Designing a minibinder for the mRNA interferase RelE/StbE

The target is the mRNA interferase RelE/StbE from Hyphomicrobiales.

Target sequence: MKTVTYTSAALADLAKHRNRAAKIMDKVERYAADGLGNVKQLTGSPAKRLRVGDFRVIFEETATTITVSRIAPRGGIYD

Starting binder sequence: QQQQQQQQQEEEREELRFLIQLASRNLRLFIRTARRIRRKLRNSRDRPEEYREFLRNEYRSFREQIRNAIRFIRRLRRRQRQQ

A model of the two together, with the target as the first chain:
């Protein structure tokens, strides 16, 4: 299972959407555990995005870690 | 009319409280992860130097994240006192 961490920016994003934060974090943890989820790599970037309902979770992934950098609503540049 | 401002102020307090909770959880995770990496290093004498150097770099990275998380939490608690 990969270790999930959040940048300060991602934590602030979660706090702005705190009524969805538990669901978002659960989906990230599930992806970290078994690789399941709606994930695509962003064009021209090592970053990936995981879809969680109306939100996109932007992250980078190594063999051992997932680092979430932003959480943004649908329809932005990370869609 | 004045209640919309009071509701916005309370929402901002709740948001900040939640952010501090998330940052504290994040810090505890960084500490646990750094400890795990240190144990792997202690147990890696028979492993290739590339693997050991990878672990050292990861340890260094998580130590930096611990320091940054502590500074971030201190800044958030200062903001909380100002509300």
């Amino acid at each position: 299972m990969k270790t999930v961490t959040y940048t300060s920016a991602a934590l602030a994003d979660l706090a702005k959407h705190r009524n969805r934060a538990a669901k978002i974090m659960d989906k990230v943890e599930r992806y970290a555990a078994d690789g399941l989820g709606n994930v695509k790599q962003l064009t021209g970037s090592p970053a990936k995005r995981l879809r969680v309902g109306d939100f996109r979770v932007i992250f980078e992934e190594t063999a051992t870690t997932i680092t979430v950098s932003r959480i943004a609503p649908r329809g932005g540049i990370y869609d | 009319q004045q209640q919309q401002q009071q509701q916005q102020q309370e929402e901002e307090r709740e948001e900040l409280r939640f952010l501090i909770q998330l940052a504290s959880r994040n810090l505890r995770l960084f500490i646990r992860t750094a400890r795990r990496i240190r144990r792997k290093l202690r147990n890696s004498r028979d492993r290739p130097e590339e693997y050991r150097e990878f672990l050292r770099n990861e340890y260094r990275s998580f130590r930096e994240q611990i320091r940054n998380a502590i500074r971030f939490i201190r800044r958030l608690r200062r903001r909380q006192r100002q509300q």

All structures here are computed, and each change in binding reflects how a prediction model scores the variant's interface, not a measurement.

1. Problem: What happens when the starting binder, the first parent, receives E15R, F62Y and F72Y? Solution: The design ranks far worse. In helix 1, E15 rests against target A15 and K16, whereas arginine keeps only A15. In helix 2, Y62 grazes target T3 and T65 instead of T5, and Y72 meets target S8 as phenylalanine does. This design alone cannot separate the three effects.

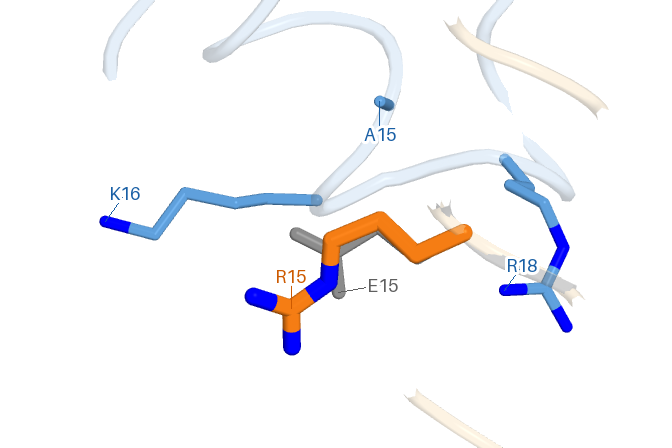
E15R near target A15, K16 and R18, with the old side chain gray, the new one orange and target residues blue. In every panel, a dashed line is a polar contact in that particular model; a bond that most other predictions lack is treated as absent in the text.

2. Problem: How does E15R fare by itself? Solution: It is predicted to impair binding severely. The contact with target K16 again disappears while A15 remains. Target K16 and R18 are both positively charged, so this patch probably suits an acidic side chain and repels a basic one.

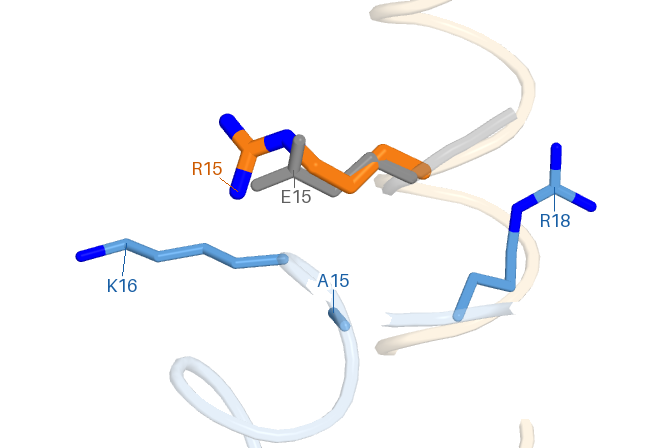
E15R with target A15, K16 and R18.

3. Problem: And F62Y by itself? Solution: The design is inferior by the score. F62 only brushes target T5, and tyrosine, with its added hydroxyl, lightly touches target T3, T5 and T65. Such faint contacts do not explain the drop.

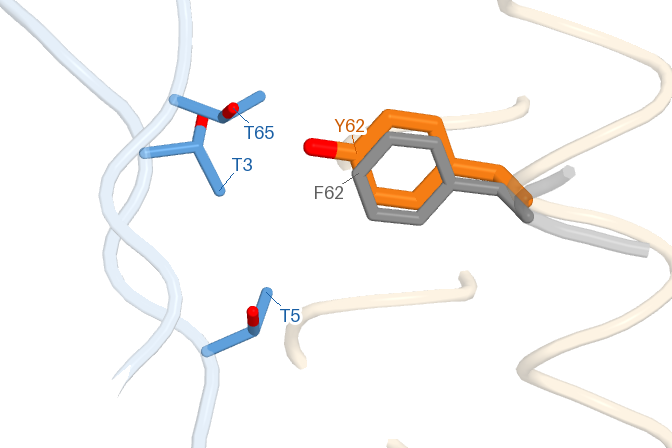
F62Y with target T3, T5 and T65.

4. Problem: What does the charge reversal E58R do in helix 2? Solution: A much weaker binder is expected. The parent's E58 forms a hydrogen bond with T64 in a target loop. Disturbing that bond may matter in this parent, but the model cannot place the variant reliably, so the cause is uncertain.

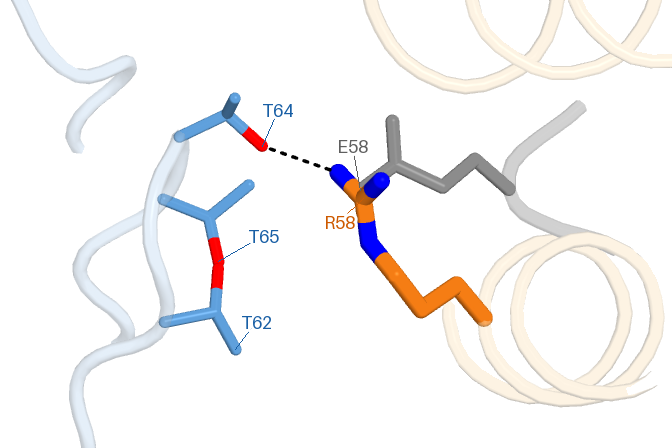
E58R with target T62, T64 and T65.

5. Problem: How do E14Q, L19A and N26F act together in helix 1? Solution: They are expected to reduce affinity sharply. Q14 turns a slight contact with target R18 into a hydrogen bond. Alanine, however, gives up L19's packing on target L11 and merely skims A15. F26 lies against target Y6, L11 and M25, but cannot make N26's hydrogen bond to the Y6 backbone. Elsewhere, binder Q65 gains target T5 and binder F72 gains target L11, while binder L29 loses target T3. The losses at 19 and 26 are plausible causes, though neither is isolated.

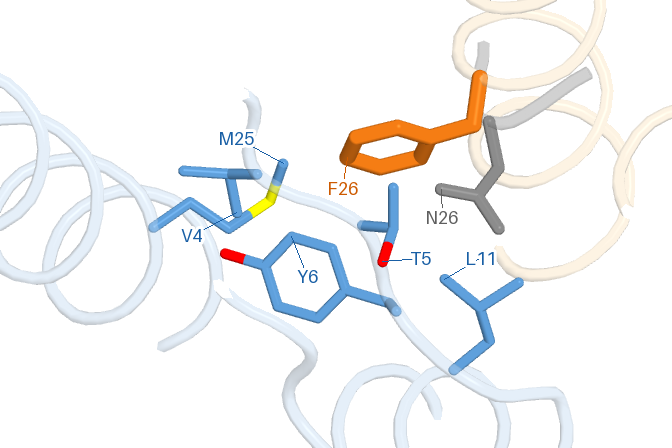
N26F with target V4, T5, Y6, L11 and M25.

6. Problem: What follows from E15P, L19K and L22I? Solution: This design ranks far below the parent, and its placement on the target is uncertain. In the parent, E15 contacts target A15 and K16, L19 covers target L11 and A15, and L22 sits on target L14 and M25. Proline can disrupt a helix, lysine brings charge to a nonpolar patch, and isoleucine branches closer to the backbone than leucine. Any of these could contribute.

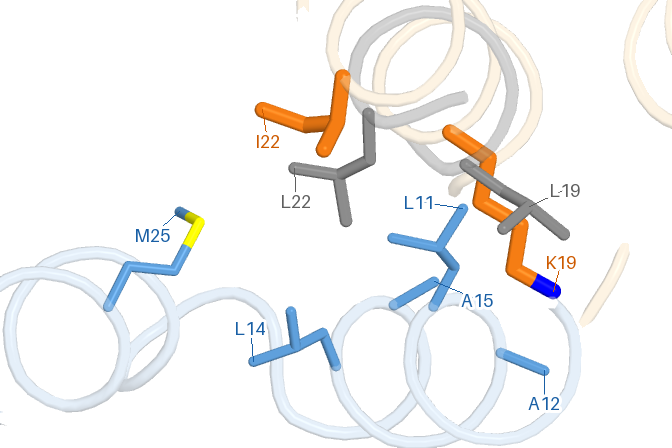
L22I and L19K laid onto the parent's pose, with target L11, A12, L14, A15 and M25.

7. Problem: What is the effect of R25M, T33V and F62Q? Solution: The combination is predicted to impair binding. Binder R25 forms a salt bridge with target E29, which the methionine trades for packing on target M25. V33 sits more firmly on target T3 than threonine does, but binder L29 loses its packing there, and Q62 has no lasting target contact. The added nonpolar contacts apparently do not repay the combined losses.

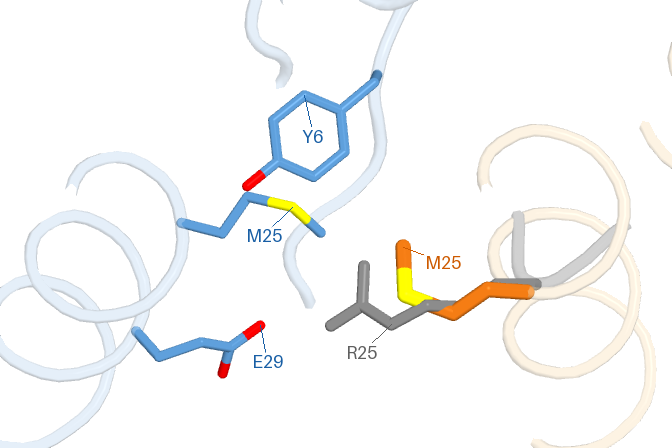
R25M with target Y6, M25 and E29.

8. Problem: How does a design with I37T, E50A and F72Y compare? Solution: It ranks better and becomes the parent. Positions 37 in helix 1 and 50 in helix 2 make no persistent target contact before or after, and Y72 rests on target S8 just as F72 does. The contacts do not explain the gain, and no single mutation can take the credit.

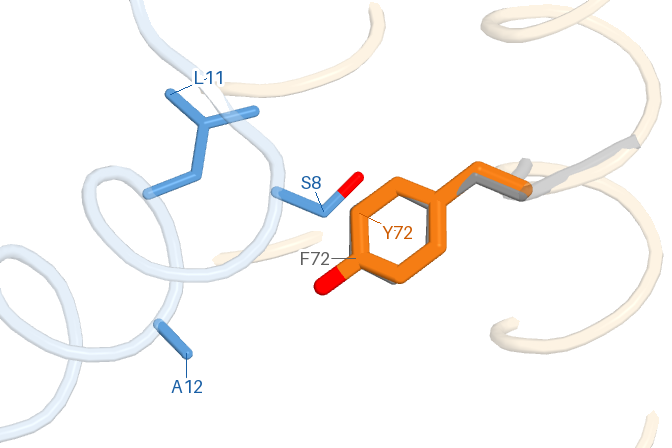
F72Y with target S8, L11 and A12.

9. Problem: What does Y72I do to this parent? Solution: It is expected to reduce affinity greatly. Tyrosine lies against S8 on the target's helix, while the isoleucine variant has no dependable binding arrangement. Since phenylalanine also makes that contact, a broad aromatic ring may fit here better than a short, branched side chain.

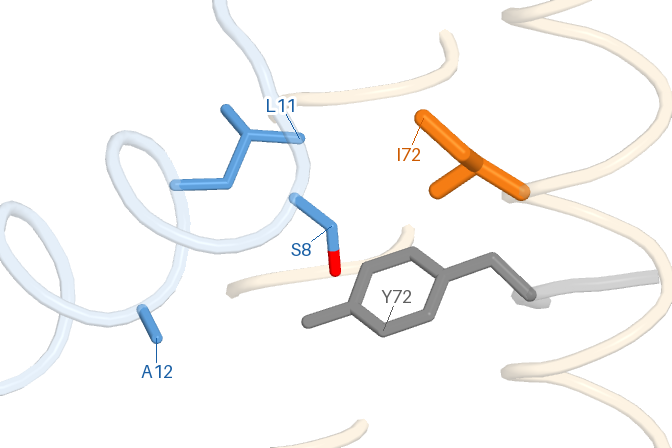
Y72I with target S8, L11 and A12.

10. Problem: What about L29S, T33A and Y72F? Solution: The score is essentially unchanged, and the parent stays. Binder position 29 still grazes target T3, V4 and T5, and position 33 still grazes T3. F72 keeps target S8 and adds L11. Binder N26 gains packing on target Y6, and binder R36 and E58 gain hydrogen bonds to target T3 and T64. In this combination, neither the leucine nor the tyrosine hydroxyl seems necessary.

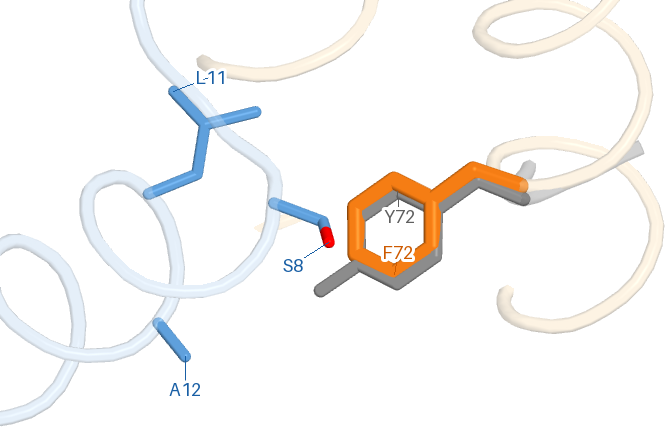
Y72F with target S8, L11 and A12.

11. Problem: How does L19R fare in helix 1? Solution: The design is far inferior by the score, with no trustworthy model of the complex. L19 nestles against target L11, A12 and A15, all nonpolar. Arginine's charge would probably be poorly accommodated there. The earlier designs with alanine or lysine at 19 fit a preference for leucine, though both carry other mutations.

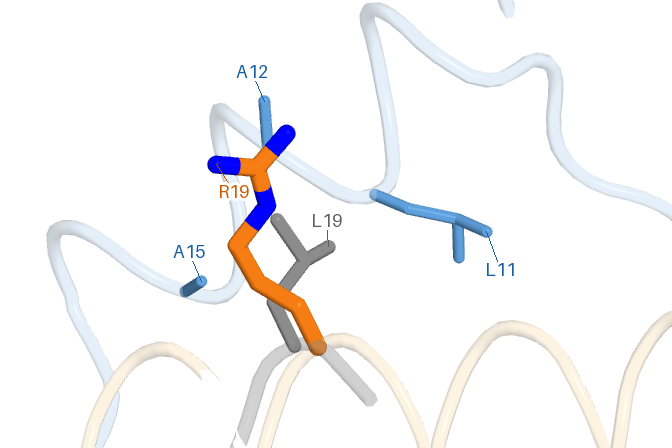
L19R with target L11, A12 and A15.

12. Problem: What does L29T change? Solution: It is predicted to improve binding, and the design becomes the parent. Like leucine, threonine only brushes T3, V4 and T5 on the target's strand. The differences lie nearby: binder N26 now packs against target Y6, binder T33 packs against target T3, and binder R36 forms a hydrogen bond with T3. A smaller side chain may let helix 1 settle against the strand, although similar gains at 26 and 36 bring no benefit in design 10, with serine.

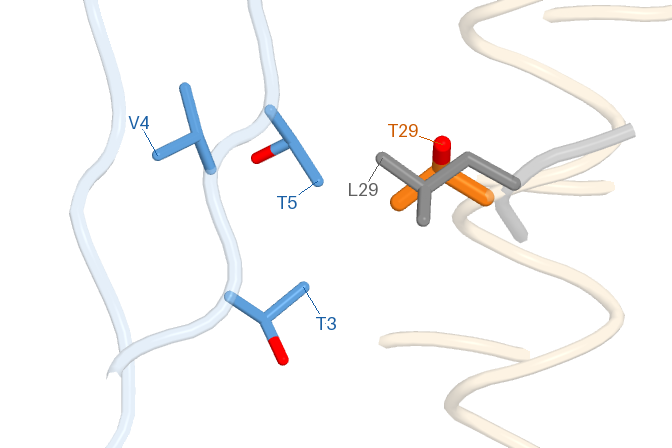
L29T with target T3, V4 and T5.

13. Problem: How do F30R, E58R and F62Y perform together? Solution: The design ranks about level with the parent and is not kept. R30 retains phenylalanine's packing on target T5 and adds a hydrogen bond to the target Y6 backbone. R58 loses the hydrogen bond to target T64, Y62 loosens the contact with target T65, and binder T33 no longer packs on target T3. The new bond may offset these losses, or this parent may tolerate E58R better than the starting binder does.

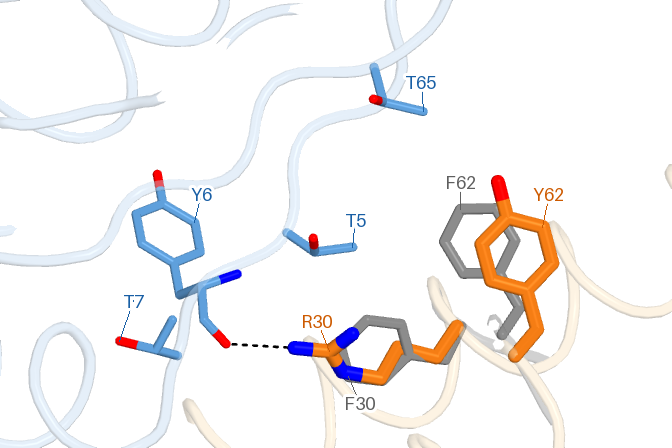
F30R and F62Y with target T5, Y6, T7 and T65.

14. Problem: What results from E15R, E58R and R79K? Solution: A weaker binder is expected. R15 keeps target A15, loses K16 and lies close to the like charge of target R18. R58 both hydrogen-bonds to and packs on target T64, while position 79 stays clear of the target with either residue. Binder R36 loses its bond to target T3. Repulsion at 15 is the likeliest cause, given design 2.

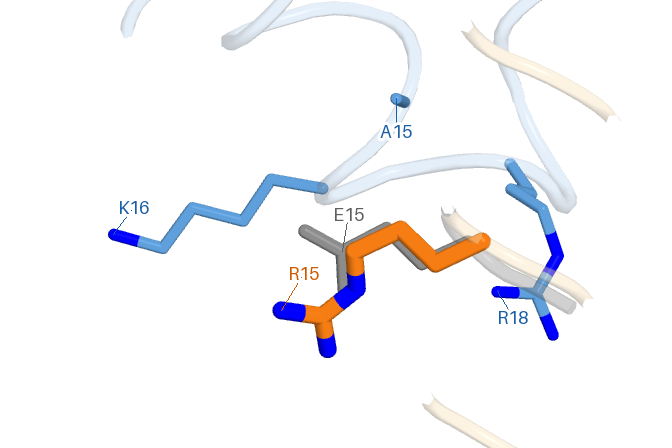
E15R with target A15, K16 and R18.

15. Problem: What happens when E11D shortens an acidic side chain in helix 1? Solution: Predicted binding hardly changes, so the parent stays. E11 forms a salt bridge with target R18, which aspartate only just reaches. That bridge seems dispensable, perhaps because the negative charge remains and binder E14 is also near R18.

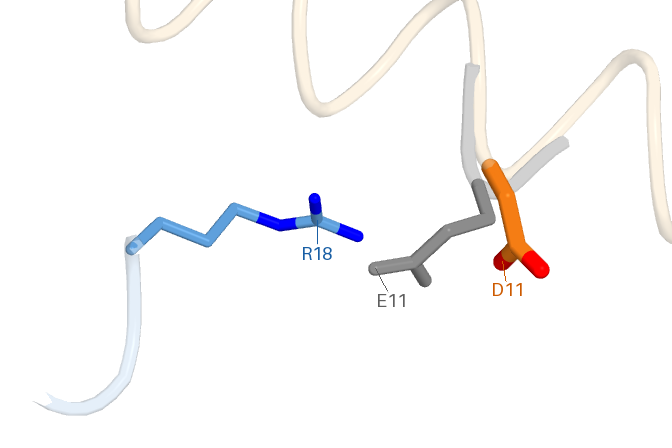
E11D with target R18.

16. Problem: How does T33A compare on its own? Solution: It ranks about the same and is not carried forward. Threonine packs against target T3, whereas alanine makes only a glancing contact. This packing appears to contribute little.

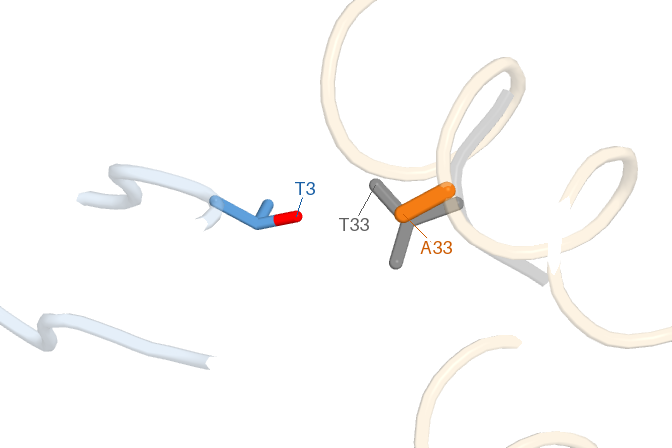
T33A with target T3.

17. Problem: What does F62Y do in the current parent? Solution: Affinity is expected to stay much the same, and the parent is retained. F62 rests on target T65, which tyrosine touches only lightly. Binder T33 loses its packing on target T3, and binder E58 its hydrogen bond to target T64. The mutation ranks worse in design 3, so its effect seems to depend on the surrounding sequence.

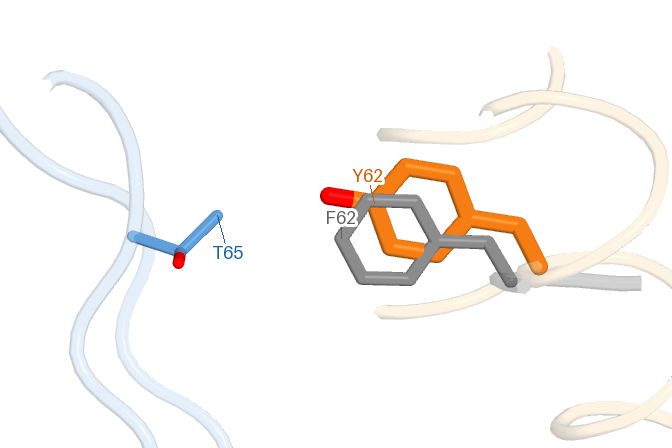
F62Y with target T65.

18. Problem: What is the effect of L22F in helix 1? Solution: It is predicted to impair binding heavily, and the model finds no convincing placement. L22 fits against target L14 and M25. Phenylalanine is also hydrophobic, so its larger, rigid ring is the probable difficulty. Shape seems to matter here as well as chemistry.

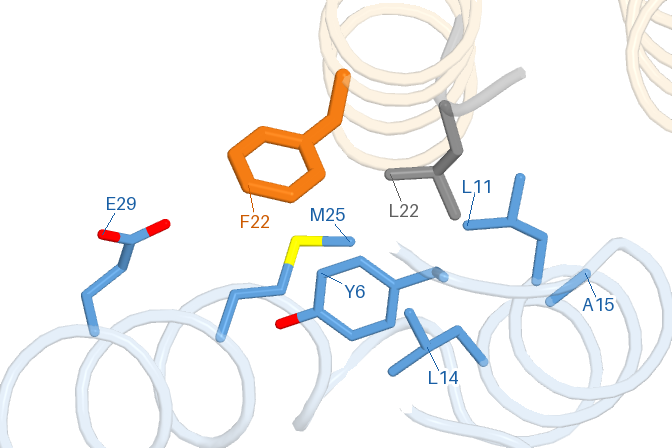
L22F with target Y6, L11, L14, A15, M25 and E29.

19. Problem: How does a design with N26W, F54S and Y72H fare? Solution: It ranks far worse, and its bound arrangement is unresolved. In the parent, N26 hydrogen-bonds to the target Y6 backbone and packs on Y6 and L11, F54 rests on target T64, and Y72 on target S8. Bulky tryptophan is unlikely to reproduce asparagine's bond, serine removes a ring, and histidine is smaller and more polar than tyrosine. Their separate effects are unknown.

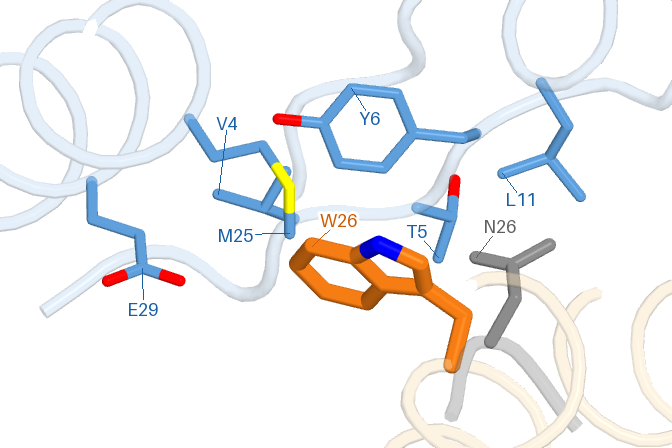
N26W with target V4, T5, Y6, L11, M25 and E29.

The best design overall is design 12, which carries L29T, I37T, E50A and F72Y. It ranks far better than the starting binder, and its interface is predicted with confidence.

Final binder sequence: QQQQQQQQQEEEREELRFLIQLASRNLRTFIRTARRTRRKLRNSRDRPEAYREFLRNEYRSFREQIRNAIRYIRRLRRRQRQQ

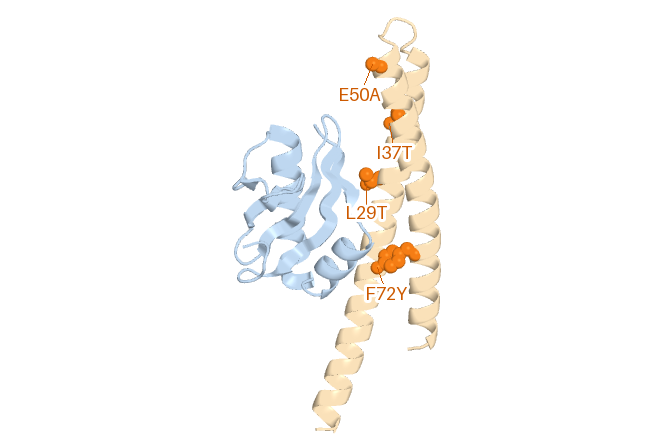
The final complex, with the target pale blue, the binder pale orange and side chains that differ from the start as orange spheres.

The predictions favor a binder whose first helix lays nonpolar side chains on the target's helices: F18 on target A15, R18 and A21, L19 on target L11 and A15, and L22 on target L14 and M25. Beside them, acidic binder residues suit the basic patch, with E15 against target K16, and E11 and E14 paired with target R18. Along the target's strand, the favored arrangement has binder N26 bonded to the Y6 backbone, a small threonine at binder 29, F30 on target T5 and R36 bonded to target T3. From the second helix, F54, E58 and F62 meet target T64 and T65, and tyrosine or phenylalanine at 72 covers target S8.

The predictions most clearly disfavor arginine at binder 15 or 19, phenylalanine at 22 and isoleucine at 72. Large rings at 26 and removal of R25 are also suspect, though tested only alongside other mutations. Aspartate at 11 and alanine at 33 are tolerated, while the cost of changing 58 or 62 depends on the rest of the binder.